Shaping a minibinder against an insect Ig-like domain

The target is an Ig-like domain-containing protein from Neoptera, the group that includes most winged insects, and the sequence here may be just one domain of it.

Target sequence: MDFLCFRVTDPPEITLKPKSQQVLNGSVVAFYCAARGDPNPSLYWRKNGKRVSENASRYKLMNFTQPGISLLKIEPVRLQRDNATYECIAENGVGDPVSVEATLTVIEGKSLA

The binder is a helical miniprotein of 63 residues.

Starting design: SVEEIARRIRRFFGPEFAKIYAELYRSGDKEDLEVLYNALKAQAGDDEETREALEAMRRAIRQ

Here is the predicted structure of the unmutated complex.
Amino acid sequence: MDFLCFRVTDPPEITLKPKSQQVLNGSVVAFYCAARGDPNPSLYWRKNGKRVSENASRYKLMNFTQPGISLLKIEPVRLQRDNATYECIAENGVGDPVSVEATLTVIEGKSLA
Amino acid sequence: SVEEIARRIRRFFGPEFAKIYAELYRSGDKEDLEVLYNALKAQAGDDEETREALEAMRRAIRQ
């Protein structure tokens, strides 16, 4: 019996897209992304085209025990510096990786009237 | 209960957010739960049931 001949695969499909956000300087924000596929996809993030490192000082990557879900947390966000396009990428070795983008706009606090 | 709140989140925001809520709640990470609450509140519609679900979530986070 050759069980390798019966493998079923599906390319990744993003099922939860990160949402663009506008937030106050100094806030804590998160982007959420989820994908499905067979094998279960791996998820990772890019900021302006550069992969986000787990070693970045204000950036926390969280993968969940349930496969195909990822969180990118920025604590805190900084004016100008974190204004960027953040991309979630899902890949599982079947077909091409898929991706989706969201933007972060960091603003100063509400001005006094 | 966590199951009731997750069920409401699933209904109004989808199954992925329900799973995220349940896992963050189980880990006891109140900071991450507060961040999730704010994200869901920002994208929520104006209907009363969605607002009730968010308020129930908020109470559970801060108990």
């Amino acid at each position: 019996m050759d069980f390798l001949c019966f493998r079923v695969t599906d390319p990744p499909e993003i099922t939860l897209k990160p949402k663009s956000q506008q937030v106050l300087n100094g806030s804590v924000v998160a982007f959420y992304c989820a994908a499905r596929g067979d094998p279960n996809p791996s998820l990772y993030w890019r900021k302006n085209g550069k992969r986000v490192s787990e070693n970045a000082s204000r950036y926390k990557l969280m993968n969940f025990t349930q496969p195909g879900i990822s969180l990118l947390k920025i604590e805190p966000v900084r004016l100008q510096r974190d204004n960027a396009t953040y991309e979630c990428i899902a890949e599982n070795g079947v077909g091409d990786p898929v991706s989706v983008e969201a933007t972060l706009t960091v603003i100063e606090g509400k001005s006094l009237a | 209960s966590v199951e009731e709140i997750a069920r409401r989140i699933r209904r109004f925001f989808g199954p992925e957010f329900a799973k995220i809520y349940a896992e963050l709640y189980r880990s006891g990470d109140k900071e991450d739960l507060e961040v999730l609450y704010n994200a869901l509140k920002a994208q929520a519609g104006d209907d009363e049931e969605t607002r009730e679900a968010l308020e129930a979530m908020r109470r559970a986070i801060r108990q």

The site spans several target strands, which present L16, Y32, I69 and K73, and a loop carrying F64, T65 and Q66. The binder meets it with its second and third helices. The structures are all modeled, so every effect on binding is a prediction, not a measurement. Each step mutates the best design so far, called the template, and is compared with it.

What does F17L do? F17, on binder helix 2, rests against the target's L16 and Y32. Computed binding falls sharply, and the model finds no reliable placement for the binder. Leucine is still hydrophobic, but it probably cannot replace a broad aromatic face here.

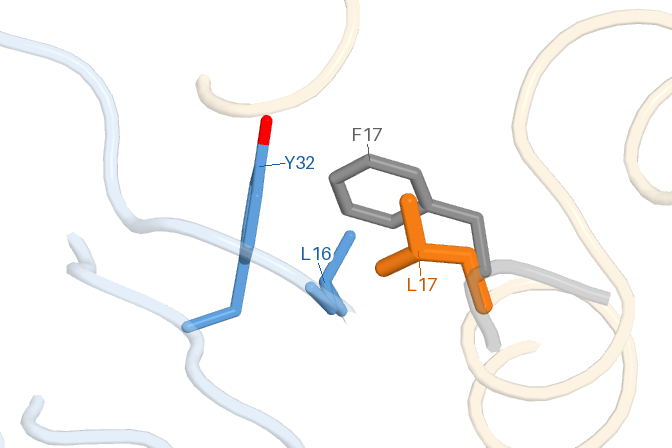
F17L beside target L16 and Y32, with the old side chain in gray, the new one in orange and target residues in blue. Dashes in these pictures mark polar contacts in a single prediction; a bond that most other predictions lack is treated as absent in the text.

How does I20F+L24T+D29Q+L36I fare? In the binder, I20 touches target Y32, F64 and I69, L24 touches F64, and L36 meets Y32 through packing and a backbone hydrogen bond. D29, in a loop, has no lasting contact. By the model, this variant is far less likely to bind, and its position is uncertain. Reshaping so much hydrophobic surface may spoil the fit, though no single mutation can be blamed.

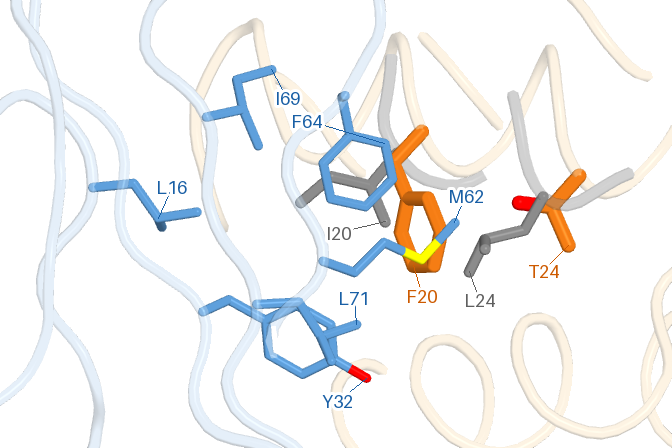
I20F+L24T, overlaid on the template's pose, near target Y32, F64 and I69.

What about E31Y? E31, on binder helix 3, sits near the target's similarly charged E75. Computed binding goes down steeply. The binder shifts, and its tyrosine only grazes target K73. Removing a repulsion sounds helpful, and the contacts do not explain the loss.

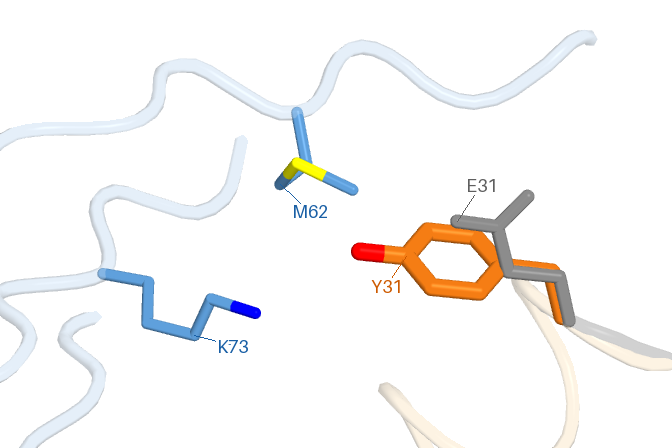
E31Y near target M62 and K73, with the old binder overlaid on the new pose.

Where does E16S+I20L+L36V+Q43D lead? Binder E16 hydrogen-bonds to target T15 and lies against T15, L16 and A34. I20 and L36 flank the target's Y32, while Q43 touches its K19. The result is a large drop in computed binding, with no dependable pose. Shortening side chains at 16 and 36 may leave gaps, but the effects cannot be separated.

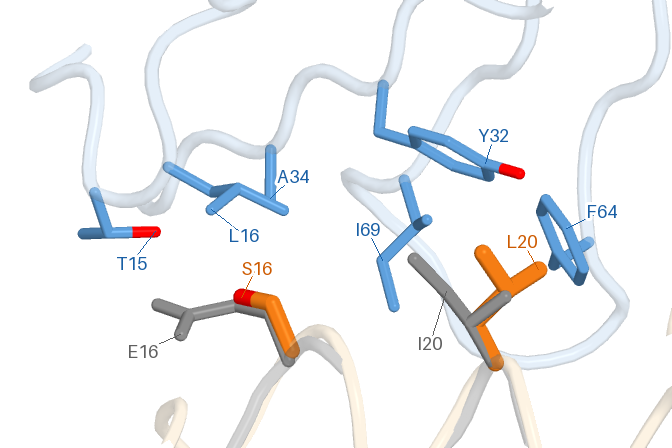
E16S+I20L, overlaid on the template's pose, near target T15, L16, Y32 and F64.

What happens with K19T+R26M+L36Y+Q43N? Binder K19 leans on target Q66, R26 has no regular partner, and L36 and Q43 touch target Y32 and K19 respectively. The model rates binding as much less likely and cannot settle on a pose. A tyrosine at 36 might crowd the interface, although the other mutations could matter as much.

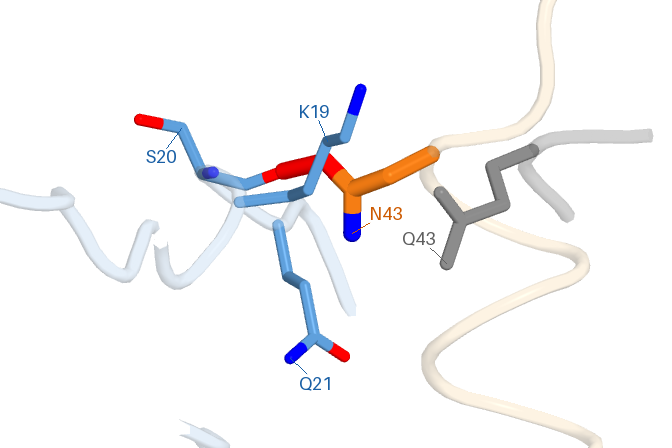
Q43N beside target K19, S20 and Q21.

And A42R? A42, on binder helix 3, makes no consistent contact with the target. Computed binding goes up, and this design becomes the template. The arginine hydrogen-bonds to target Q21. Its length probably lets it reach a polar partner that alanine cannot, extending the interface.

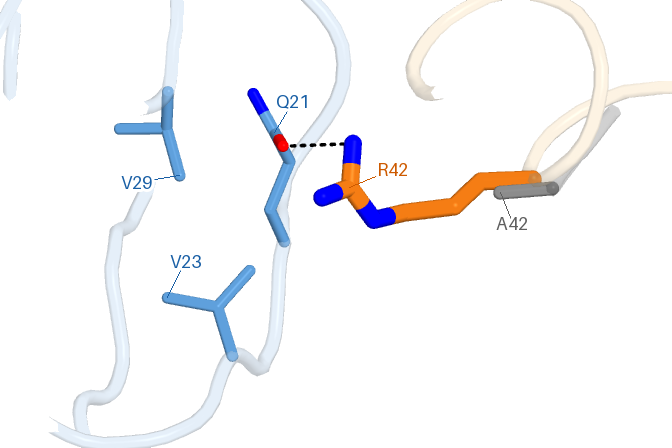
A42R with target Q21, V23 and V29.

What comes of E23D? Binder E23, on helix 2, lies against target F64 and T65 and hydrogen-bonds to both the side chain and the backbone of T65. Predicted binding drops heavily, leaving no trustworthy pose. Aspartate keeps the charge but is one carbon shorter, so reach seems to matter at this loop.

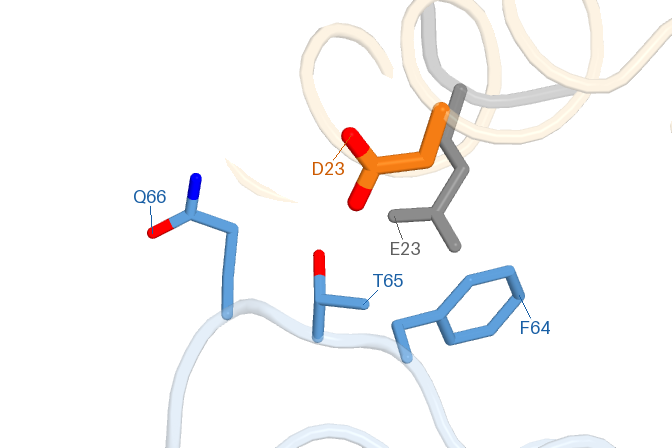
E23D beside target F64, T65 and Q66.

How does the model treat F17H+K19R+L24M+A39K? Binder F17 contacts target L16 and Y32, K19 contacts Q66, L24 contacts F64, and A39 just brushes Y32. Computed binding is far lower, and no clear pose emerges. Placing a polar ring and a charged lysine around the target's Y32 could be costly, but neither is tested alone.

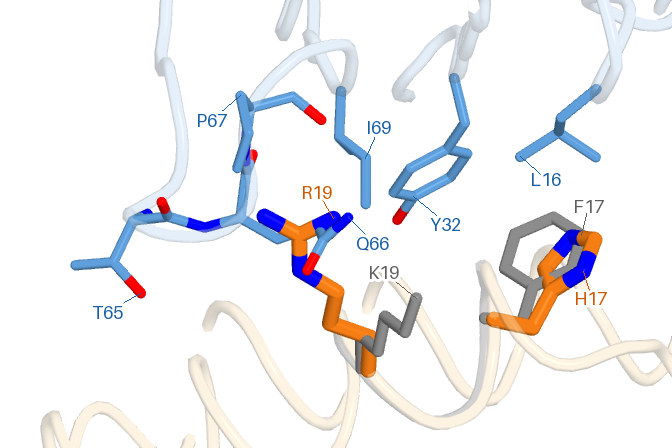
K19R+F17H, overlaid on the template's pose, near target L16, Y32 and Q66.

What does E16A change? The binder's glutamate, on helix 2, hydrogen-bonds to target T15 and packs against T15, L16 and A34. Computed binding goes down. Alanine keeps only the contact with target L16, which suggests that the glutamate's polar tip, its length or both are useful.

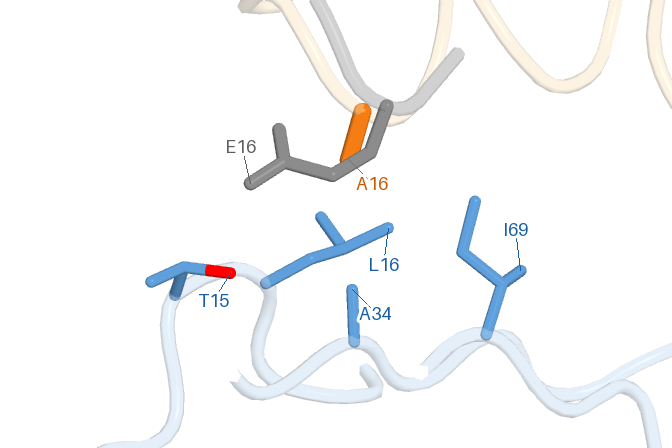
E16A with target T15, L16, A34 and I69.

How about E16F+L24I+R26K+Q43N? Binder E16 is bonded to target T15, L24 touches target F64, Q43 touches target K19, and R26 has no stable partner. This combination is much less likely to bind, by the model, and cannot be placed with confidence. Phenylalanine cannot make the glutamate's hydrogen bond, which may be part of the reason.

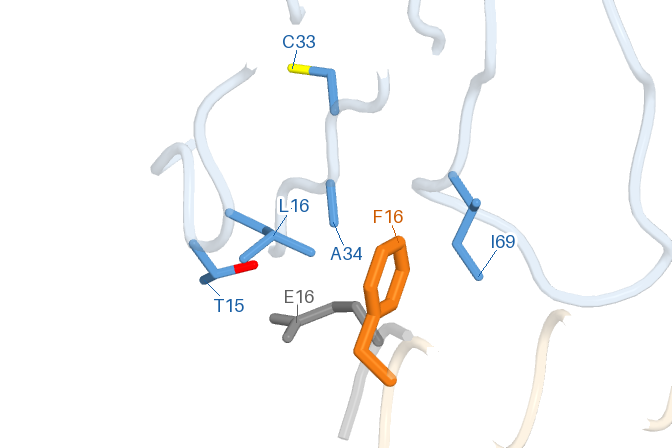
E16F with target T15, L16, A34 and I69.

What is the effect of L36R? L36, on binder helix 3, packs against target Y32 and shares a backbone hydrogen bond with it. Computed binding plunges, and the model offers no firm pose. A long, charged side chain is probably hard to accommodate in this largely hydrophobic patch.

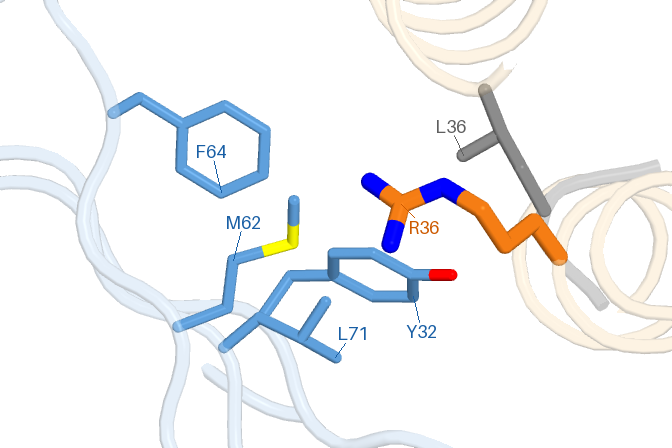
L36R, overlaid on the template's pose, near target Y32, M62, F64 and L71.

What follows from L24F? Binder L24, on helix 2, touches only the target's F64. The model finds this variant more likely to bind, so it becomes the template, now carrying A42R+L24F. The phenylalanine reaches target M62 and L71 as well as F64, apparently covering a hydrophobic patch that leucine left partly open. The gain comes even though binder L36 loses its backbone hydrogen bond to target Y32.

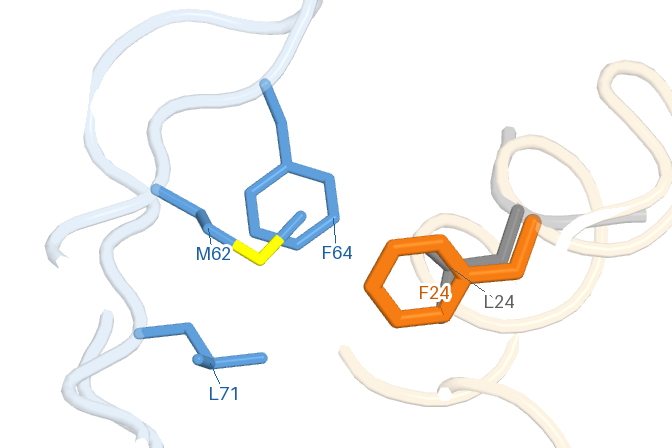
L24F with target M62, F64 and L71.

How does F17H+E31T+D32S+L36Y turn out? Binder F17 and L36 both touch target Y32, and F17 also touches L16. E31 is near target E75, and D32 forms a salt bridge with target K73. Computed binding goes down a long way. Histidine keeps the partners of F17, but S32 merely skims target M62 and K73, Y36 hardly meets Y32 and L71, and T31 has no lasting contact. Binder I20 leaves target Y32, while Q43 gains a hydrogen bond and packing there, and E23 gains packing on T65. The lost salt bridge and looser hydrophobic fit plausibly outweigh these additions.

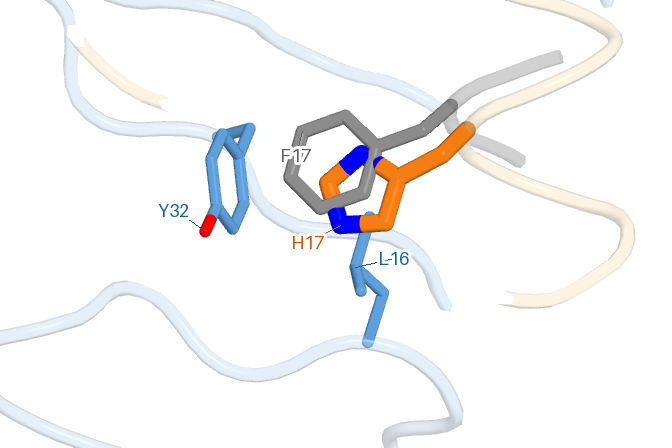
F17H beside target L16 and Y32.

What does the model make of E16P? Binder E16 hydrogen-bonds to target T15 and here touches T15, L16, A34 and I69. Binding is predicted to be far weaker. Proline still meets target L16 and A34 but loses T15 and I69. Since the fall is larger than with alanine, its rigid ring may also disturb helix 2.

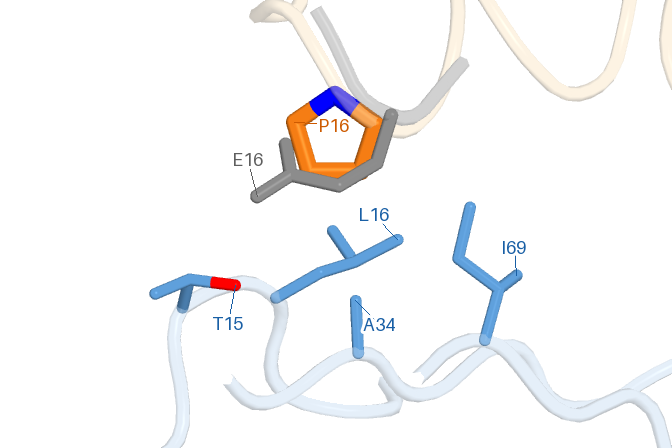
E16P with target T15, L16, A34 and I69.

Where does F17Y+S27R+A39T+R58L leave the design? Binder F17 sits on target L16 and Y32, and A39 only brushes Y32. Neither S27, on helix 2, nor R58, on helix 4, has a regular target contact. Computed binding rises, and all four mutations join the template. Y17 keeps the same partners, R27 hydrogen-bonds to the backbone of target N63, and T39 packs against Y32. L58 stays out of contact, while binder E23 gains packing on target T65. The extra hold on the loop and closer fit around Y32 are likely contributors, but the credit belongs to the set.

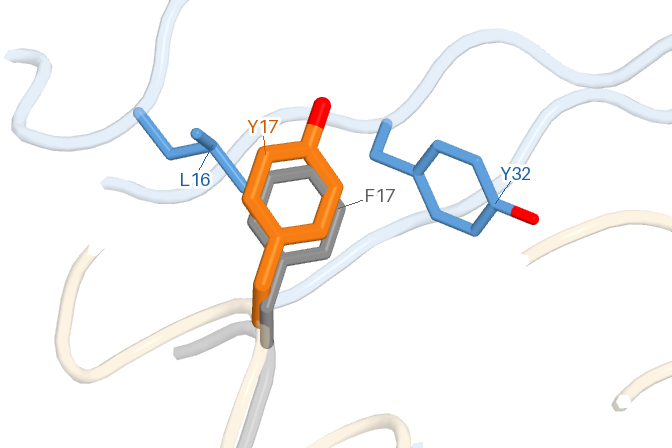
F17Y beside target L16 and Y32.

What does Q43R bring? Q43, on binder helix 3, rests against the target's K19. By the model, the variant is less likely to bind. Arginine keeps that contact but puts a positive charge beside the lysine's, so repulsion is the likely cost.

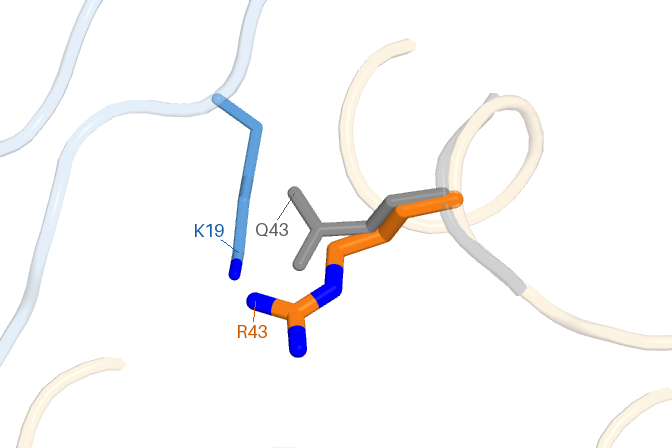
Q43R next to target K19.

What happens under Y17L+K19E+E23P+Q43K? Binder Y17 touches target L16 and Y32, K19 touches Q66, E23 hydrogen-bonds to T65, and Q43 touches the target's K19. Computed binding falls a great deal, with no convincing pose. Leucine at 17 and a positive charge at 43 have each lowered it before, and proline at 23 would remove the side chain's hydrogen bonds and could bend the helix.

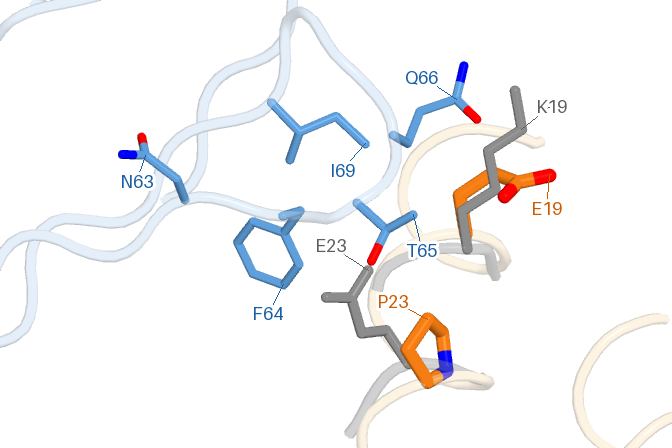
E23P+K19E, overlaid on the template's pose, near target F64, T65 and Q66.

And E16Y+E23M+L36T+R42L? Binder E16, E23 and R42 hydrogen-bond to target T15, T65 and Q21 respectively. R42 also touches target V23, and L36 packs against Y32. The model makes this design much less likely to bind. Y16 keeps the bond to target T15 and spreads onto P67 and I69, and T36 adds a hydrogen bond to Y32. However, M23 only touches target F64 and L42 only touches Q21. Losing the polar links at those positions probably costs more than the new contacts return.

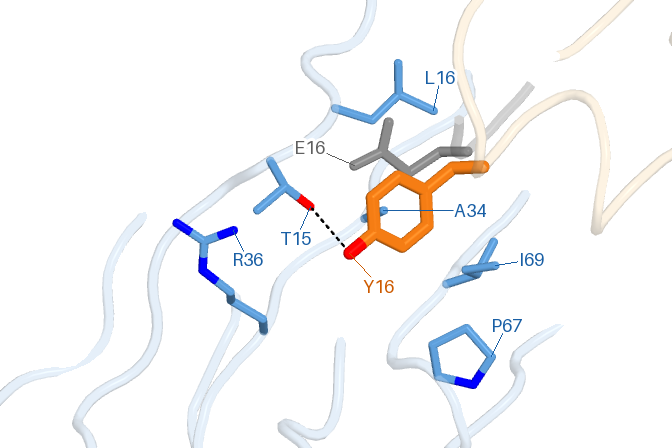
E16Y with target T15, L16, A34, P67 and I69.

The best design overall carries F17Y+L24F+S27R+A39T+A42R+R58L. Its computed binding is far above that of the starting design, and the model is confident about its interface.

Final design: SVEEIARRIRRFFGPEYAKIYAEFYRRGDKEDLEVLYNTLKRQAGDDEETREALEAMLRAIRQ

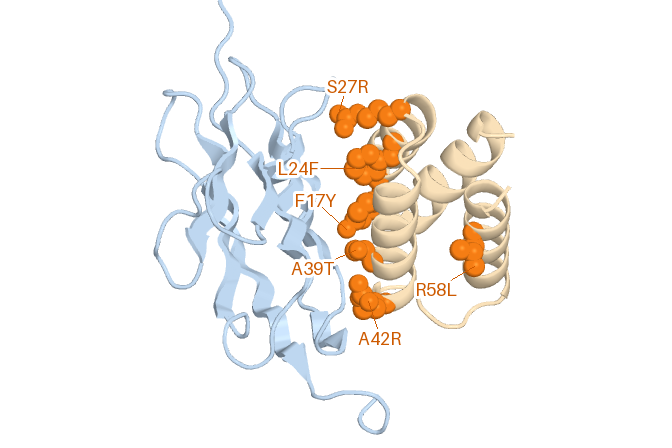
The final complex, with the target in pale blue, the binder in pale orange and side chains that differ from the start as orange spheres.

The predictions favor a hydrophobic center built around the target's Y32 and F64. On the binder, that means a large aromatic ring at 17, either phenylalanine or tyrosine, and phenylalanine at 24 to span target M62, F64 and L71. I20, L36 and T39 complete the packing around target Y32, and V35 covers target V28, V29 and A30, although only 36 among these is tested alone.

Around that center, the model prefers polar side chains long enough to reach their partners: binder E16 for target T15, E23 for T65 and R42 for Q21. The binder's R27 bond to the N63 backbone and D32 salt bridge to K73 fit this pattern, with less direct evidence. Neutral glutamine at 43 suits the target's K19 better than arginine does.

The predictions argue against leucine at binder position 17, alanine or proline at 16, a shorter acid at 23, tyrosine at 31, arginine at 36 and a positive charge at 43.